The target is a bacterial DUF3572 family protein.

Target sequence: MMKKSPPISTDTARDIAISALTFLTVDEARLSRFLDVTGWTPATLVSPESRETILITALDHLMGAEDLLLTFAAAHGLDPEDVALAHRAVQGIGGFAGDTGG

Starting nanobody (VHH), numbered sequentially along the chain: QVKLEESGGGLVQAGRSLRLSCAASEHDVGFAAMGWFRQAPGKERESVAVIIEFISYTSYADSVKGRFTISRDNAKKTLYLQMNSLKPEDTAVYYCAAVSVSSGGEYSWGQGTQVTVSS

Computed backbone of the complex, before any changes:
Amino acid sequence: MMKKSPPISTDTARDIAISALTFLTVDEARLSRFLDVTGWTPATLVSPESRETILITALDHLMGAEDLLLTFAAAHGLDPEDVALAHRAVQGIGGFAGDTGG
Amino acid sequence: QVKLEESGGGLVQAGRSLRLSCAASEHDVGFAAMGWFRQAPGKERESVAVIIEFISYTSYADSVKGRFTISRDNAKKTLYLQMNSLKPEDTAVYYCAAVSVSSGGEYSWGQGTQVTVSS
């Protein structure tokens, strides 16, 4: 049976990751929890040094927090598996694939 | 591309005030976070103040708490740093920074504005 297996495009993965970052920063409780779990400070969010990790870190946090993952996915019409695909794709972009940081 | 431009620096006596401004380019963007950093000669750049616009959250370095205030004028799309009770230790180049949540996930930094506080 042929099933559309969506290879997540780089652009789609980044869009999902940006949406995750927005989701975490538009609510005080979600932001506080994110900072507590990661050990980040508010300064970390705007630091140029975080440029290559911020999107990965946002998705990683959702993947480790089932309540957040389910809420985020439902709000964006995604399955949790789609968020996992985005997480893997941005790891290839930002950390290990070289020059396509985002 | 978002470009940031700082202004308002200068030479000022200790105990006086300055207000720094940071204007974004003509791009209309939402920012996940914005902030001010500073770097004195021979020292590492350090965070001064951060604002999380969507929730009106602010955070400050301990060394500036009670003296500095970060704010944003959404109508003018300008970020401010009000610096009161300035000390010689505040002498540095001040940079604004922002992370956009628009397509691209862009980090932007300004070129900096010099603040010199004399005794």

Nothing here has been measured: every structure and every outcome is a computed prediction.

Problem: What does Y107T, in the binder's CDR3, do to the starting design?

Solution: The mutant comes out far behind in the prediction. In the parent, Y107 hydrogen-bonds to the backbone of target L45 and lies against target V46, S47, P48, R51 and I54. The mutant cannot be placed reliably on the target, but threonine is probably too short to cover that surface. The starting design remains the parent.

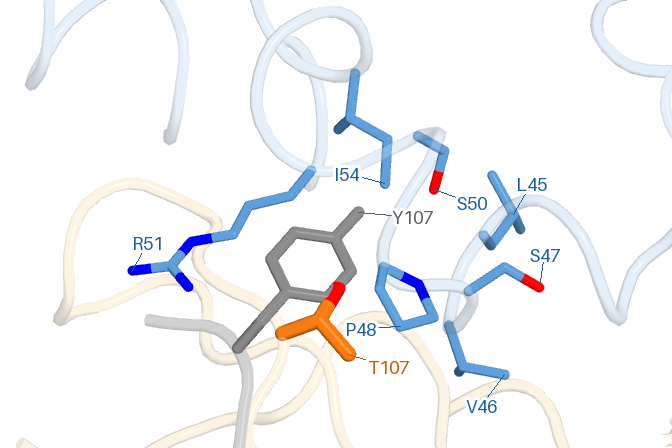
Y107T beside target L45, V46, P48 and R51, with the old side chain gray, the new one orange and target residues blue. Only one of the repeated predictions is pictured each time, with dashes for its possible hydrogen bonds; only those that persist from model to model count as bonds in the text.

Problem: How does the binder fare with a larger side chain in CDR1, A33L?

Solution: It is predicted to bind more weakly, so A33 stays. The alanine only grazes target L45 and V46, which might suggest a gap to fill, yet leucine yields no dependable model of the complex. There may be less room here than the light contact implies.

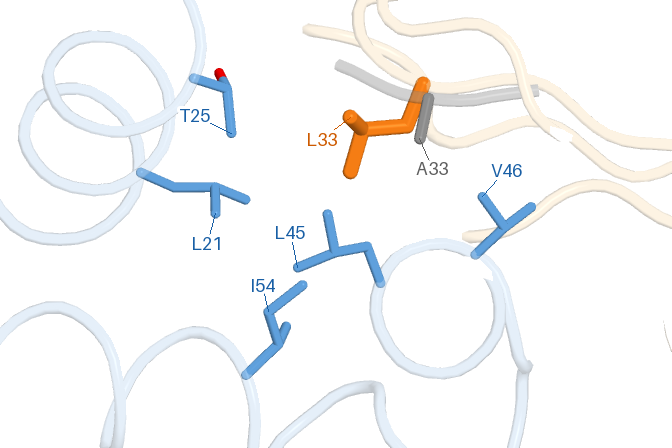
A33L with target L21, T25, L45, V46 and I54.

Problem: What happens with Y107F, which keeps the binder's ring and removes its hydroxyl?

Solution: This substitution is expected to hurt, and it is dropped. Phenylalanine cannot make tyrosine's hydrogen bond to the backbone of target L45, which suggests that the bond matters. The mutant's position on the target is uncertain, however, so we cannot tell whether the ring still packs as before.

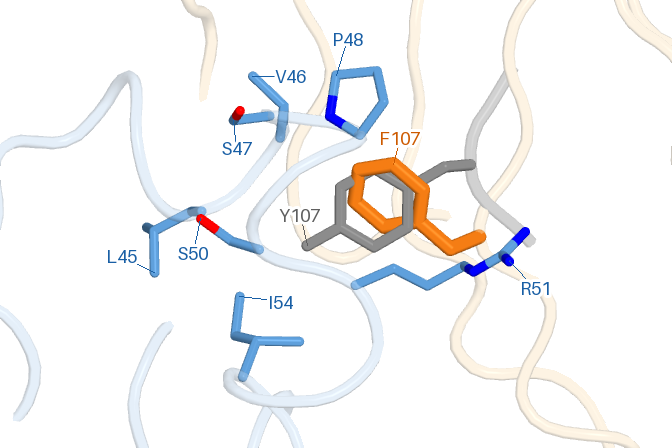
Y107F with target L45, V46, S47, P48 and R51.

Problem: In the binder's CDR2, what is the effect of F54T?

Solution: The prediction is about level, and the parent is retained. F54 rests on target V26, whereas threonine only brushes target T25, E28 and L31. The binder's I55 also loses its contact with V26. Since these losses cost so little, an aromatic ring seems dispensable at position 54.

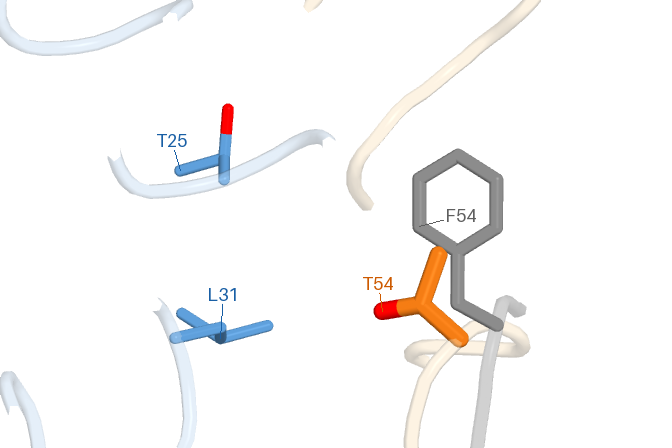
F54T near target T25 and L31, with the old binder superimposed on the new pose.

Problem: Suppose CDR1 and CDR2 change together, as A32L+F54K. What follows?

Solution: The pair comes out far ahead in the prediction and becomes the parent. Binder position 32 still meets target L21, and position 54 still meets target V26, so the contacts alone do not explain the gain. Leucine may bury more of L21 than alanine does, while lysine can lay its hydrocarbon stem on V26 and leave its charge in water. Neither is tested alone, so neither can take the credit.

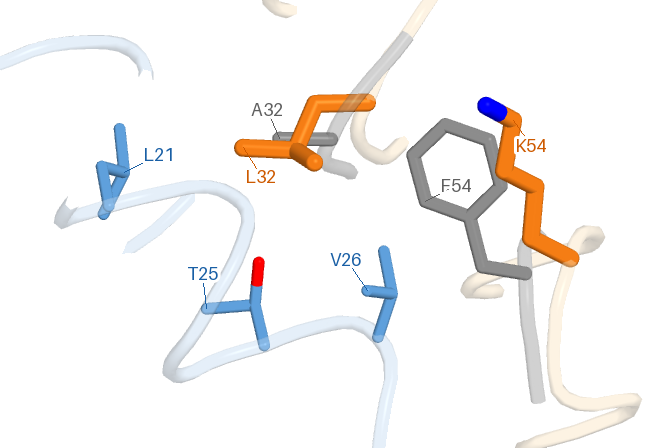
A32L+F54K with target L21, T25 and V26.

Problem: How does Y57M+G104R, in CDR2 and CDR3, compare with this new parent?

Solution: Predicted binding is essentially unchanged, and neither substitution is kept. Methionine lies against target L31 and P42 just as tyrosine does, plausibly because either can cover these nonpolar groups. G104 skims target I18, F96 and A97, and arginine does no more with target R14 and I18. A new contact between binder framework R45 and target P48 brings no evident net benefit.

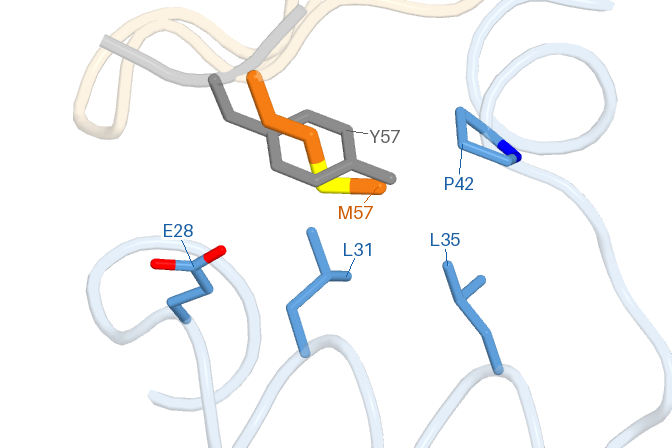
Y57M with target E28, L31, L35 and P42.

Problem: What if CDR3 receives a negative charge through Y107E?

Solution: The mutant falls behind in the prediction, and tyrosine stays. Glutamate forms a salt bridge with target R51 and still touches P48, and the binder's E106 now leans on R51 too. Gone, though, are the hydrogen bond to target L45 and the packing against V46, S47, I54 and F96. A charge pair apparently cannot repay the loss of so broad a footprint.

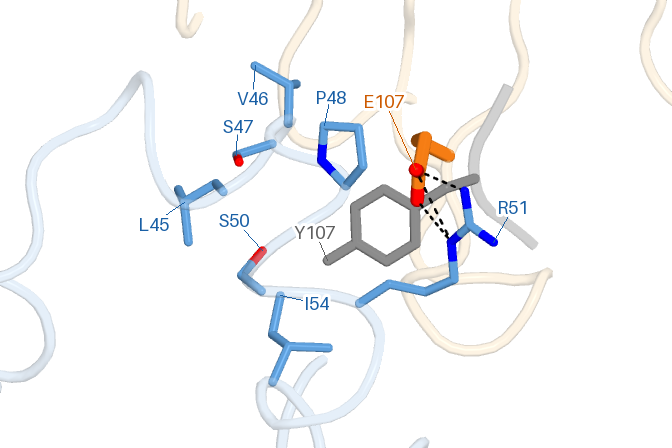
Y107E with target L45, V46, P48, R51 and I54.

Problem: Nearby in CDR3, how does G105N perform?

Solution: Weaker binding is predicted, so the parent stands. Glycine makes glancing contact with target I18 and F96, while asparagine finds no lasting partner. A polar amide may be a poor match for these nonpolar surroundings, and it could restrict the loop without offering anything in return.

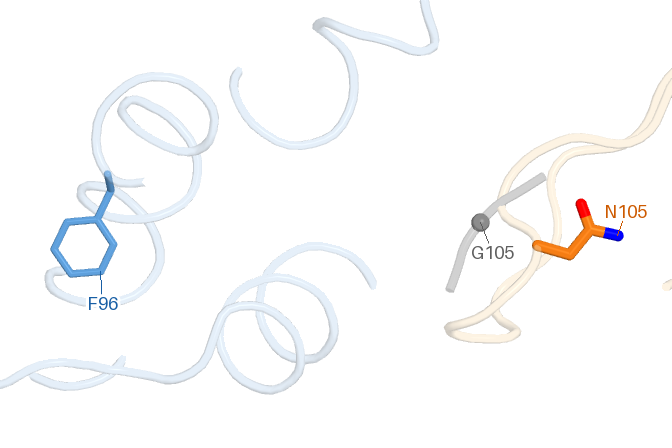
G105N with target F96.

Problem: What should we expect of G35Y+I55D, in CDR1 and CDR2?

Solution: Together they are expected to hurt badly, and both are discarded. In the parent, G35 sits just within reach of target V46, and I55 lies along target V26, D27 and E28. No trustworthy pose emerges for the mutant. Tyrosine may crowd the interface, and aspartate may be repelled by the acidic D27 and E28, but the two effects cannot be separated.

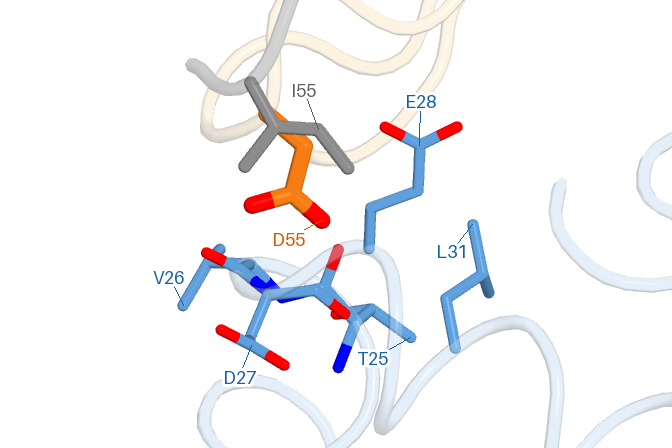
I55D near target V26, D27 and E28, with the mutant superimposed on the parent's pose.

Problem: How does the binder respond to V50P, at the start of CDR2?

Solution: It comes out behind in the prediction, and valine is retained. Proline meets the same target residues, P42 and A43, so the differences lie elsewhere. Binder K54 takes over from I52 in contacting target L31, and binder Y107 loses target I54. Proline has no backbone NH and may distort its strand enough to shift the binding surface.

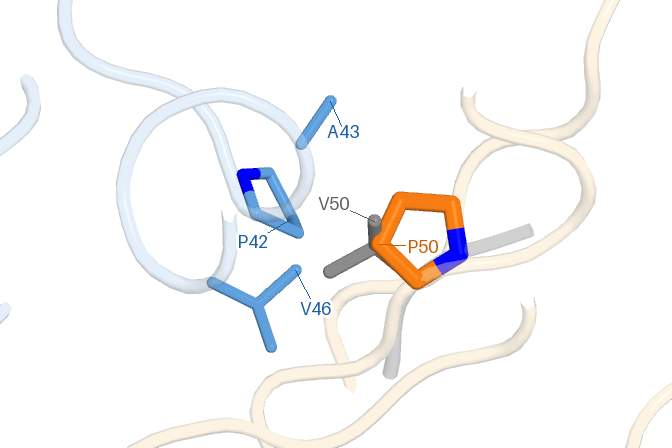
V50P near target P42, A43 and V46, with the old binder superimposed on the new pose.

Problem: Returning to CDR3, what does G105L do?

Solution: This mutant is predicted to bind more tightly and becomes the parent. Where glycine hardly reaches target I18 and F96, leucine settles against target I54 and L55. Asparagine is of similar size but fares worse than glycine, so the benefit probably comes from burying nonpolar surface, with bulk alone being insufficient.

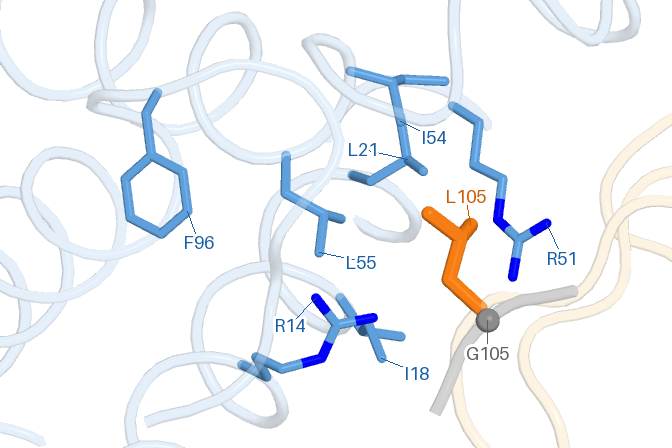
G105L with target I18, I54, L55, F96 and their neighbours.

Problem: What comes of L32E+G104L, in CDR1 and CDR3?

Solution: Much weaker binding is predicted, and the pair is rejected. L32 lies against target L21 and T22, whereas glutamate holds no stable contact. The new L104 does reach target I18, and binder V101 and L105 pick up target L21 and R51, respectively. In CDR2, however, I52, K54 and Y57 let go of target L31, V26 and E28, respectively. Placing a charge beside the nonpolar L21 is a plausible cause, although G104L may share the blame.

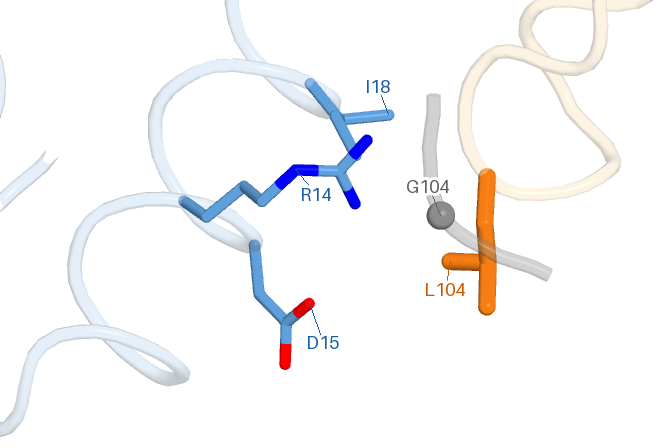
G104L with target R14, D15 and I18.

Problem: In the same two loops, how does L32K+Y107G fare?

Solution: It trails the parent in the prediction and is set aside. Lysine fails to keep leucine's hold on target L21 and T22. Glycine gives up the hydrogen bond to target L45 and retains only faint contact with P48 and R51. Elsewhere, binder F31 gains target L21 and T25 and binder A33 gains target V46, while binder V50 loses target A43 and binder L105 loses target I54. The new CDR1 contacts may cushion the damage, which cannot be assigned to either substitution alone.

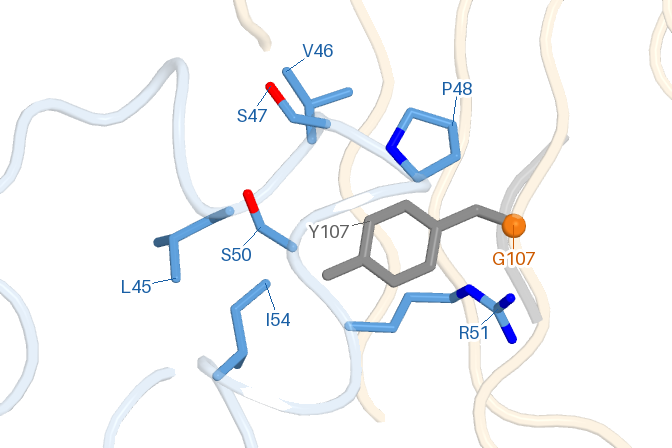
Y107G with target L45, V46, S47, P48 and R51.

Problem: What is the consequence of V99G, early in CDR3?

Solution: The prediction puts it far behind, so V99 stays. Valine presses on target V46, and glycine keeps no regular contact. Binder Y107 also loses its hydrogen bond to target L45 and binder K54 leaves target V26, although binder L32 gains target T25. Besides covering V46, V99 may therefore help hold CDR3 in the shape that positions the tyrosine.

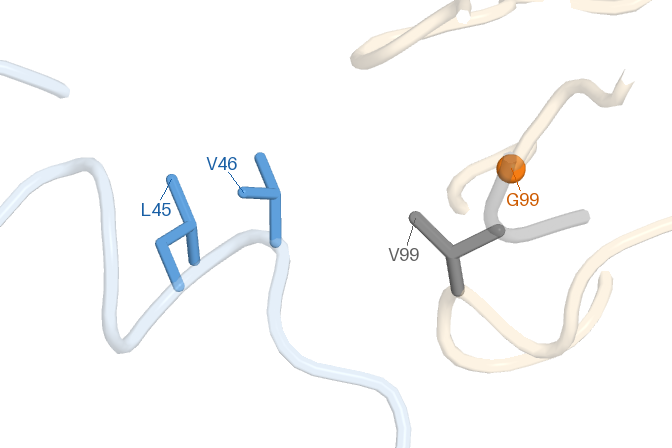
V99G with target L45 and V46.

Problem: V101I adds a single carbon to CDR3. Where does that leave the design?

Solution: The mutant is about even with the parent in the prediction and is not adopted. Isoleucine keeps valine's contact with target I18 and extends to T22, but binder L105 slips off target I54. The gain and the loss may simply cancel.

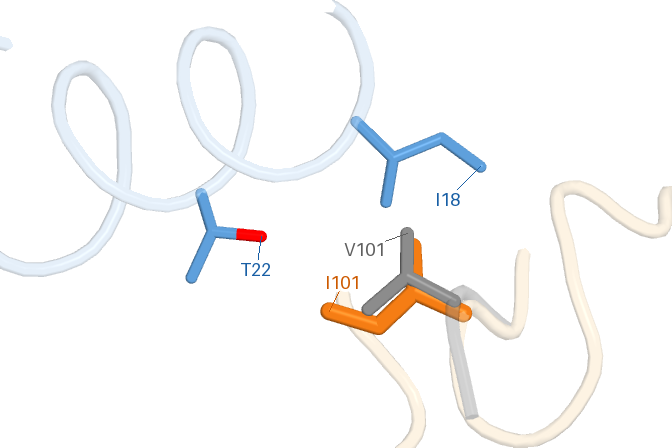
V101I with target I18 and T22.

Problem: What happens when L105R puts a positive charge in CDR3?

Solution: The substitution is expected to hurt, and leucine is kept. Arginine abandons target I54 and L55 without settling anywhere else. Binder Y107 loses its hydrogen bond to target L45, and binder Y57 and V101 part from target E28 and I18, respectively. Binder V50 gains target V46, and framework W109 touches and hydrogen-bonds to target E49, evidently without making up the difference. As with asparagine, a polar side chain seems ill suited to this patch.

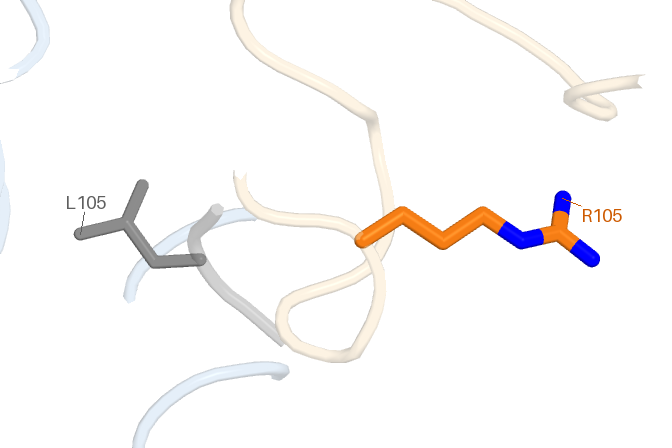
L105R, with the old binder superimposed on the new pose and no target residue near enough to draw.

Problem: How does S59Y, in the binder's CDR2, change the picture?

Solution: Tighter binding is predicted, and the substitution is carried forward. Serine contacts only target P42, whereas tyrosine spreads across T41, P42 and A43. Aromatic rings often pack well against proline, which may explain the advantage. Binder L32, V50 and I55 also gain target T25, V46 and L31, respectively, while framework F37 loses target A43.

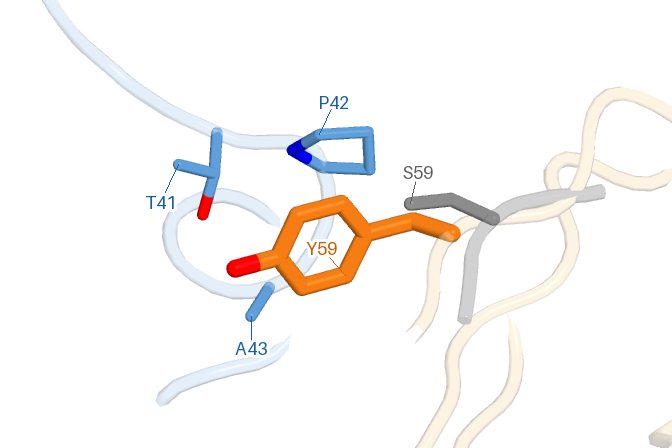
S59Y with target T41, P42 and A43.

The best design overall is A32L+F54K+S59Y+G105L, which comes out far ahead of the start in the prediction and has a confidently modelled interface.

Final sequence: QVKLEESGGGLVQAGRSLRLSCAASEHDVGFLAMGWFRQAPGKERESVAVIIEKISYTYYADSVKGRFTISRDNAKKTLYLQMNSLKPEDTAVYYCAAVSVSSGLEYSWGQGTQVTVSS

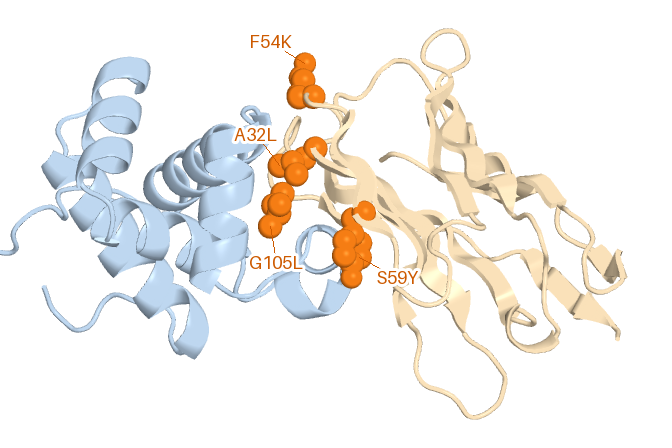
The whole final complex, with the target pale blue, the binder pale orange and the side chains that differ from the start as orange spheres.

What, then, does this target want from a binder? The predictions favor broad nonpolar packing around a backbone hydrogen bond. In CDR3 they favor tyrosine at 107, bonded to target L45 and covering V46, S47, P48 and R51, together with valine at 99 against target V46. They also favor leucine at 105, which lies against target I18 and L55 in the final model. In CDR2, tyrosine at 59 and valine at 50 suit the surface around target P42. Leucine at 32, facing target L21, is favored in company with lysine at 54, though their separate contributions are unknown.

Binder positions 54 and 101 appear more tolerant, as do 57 and 104 in the paired mutant Y57M+G104R. The predictions argue against replacing Y107, even for a salt bridge, and against glycine at 99, leucine at 33, proline at 50 and polar side chains at 105. With less certainty, because the evidence comes from pairs, they also disfavor a charge at 32, bulk at 35 and an acid at 55.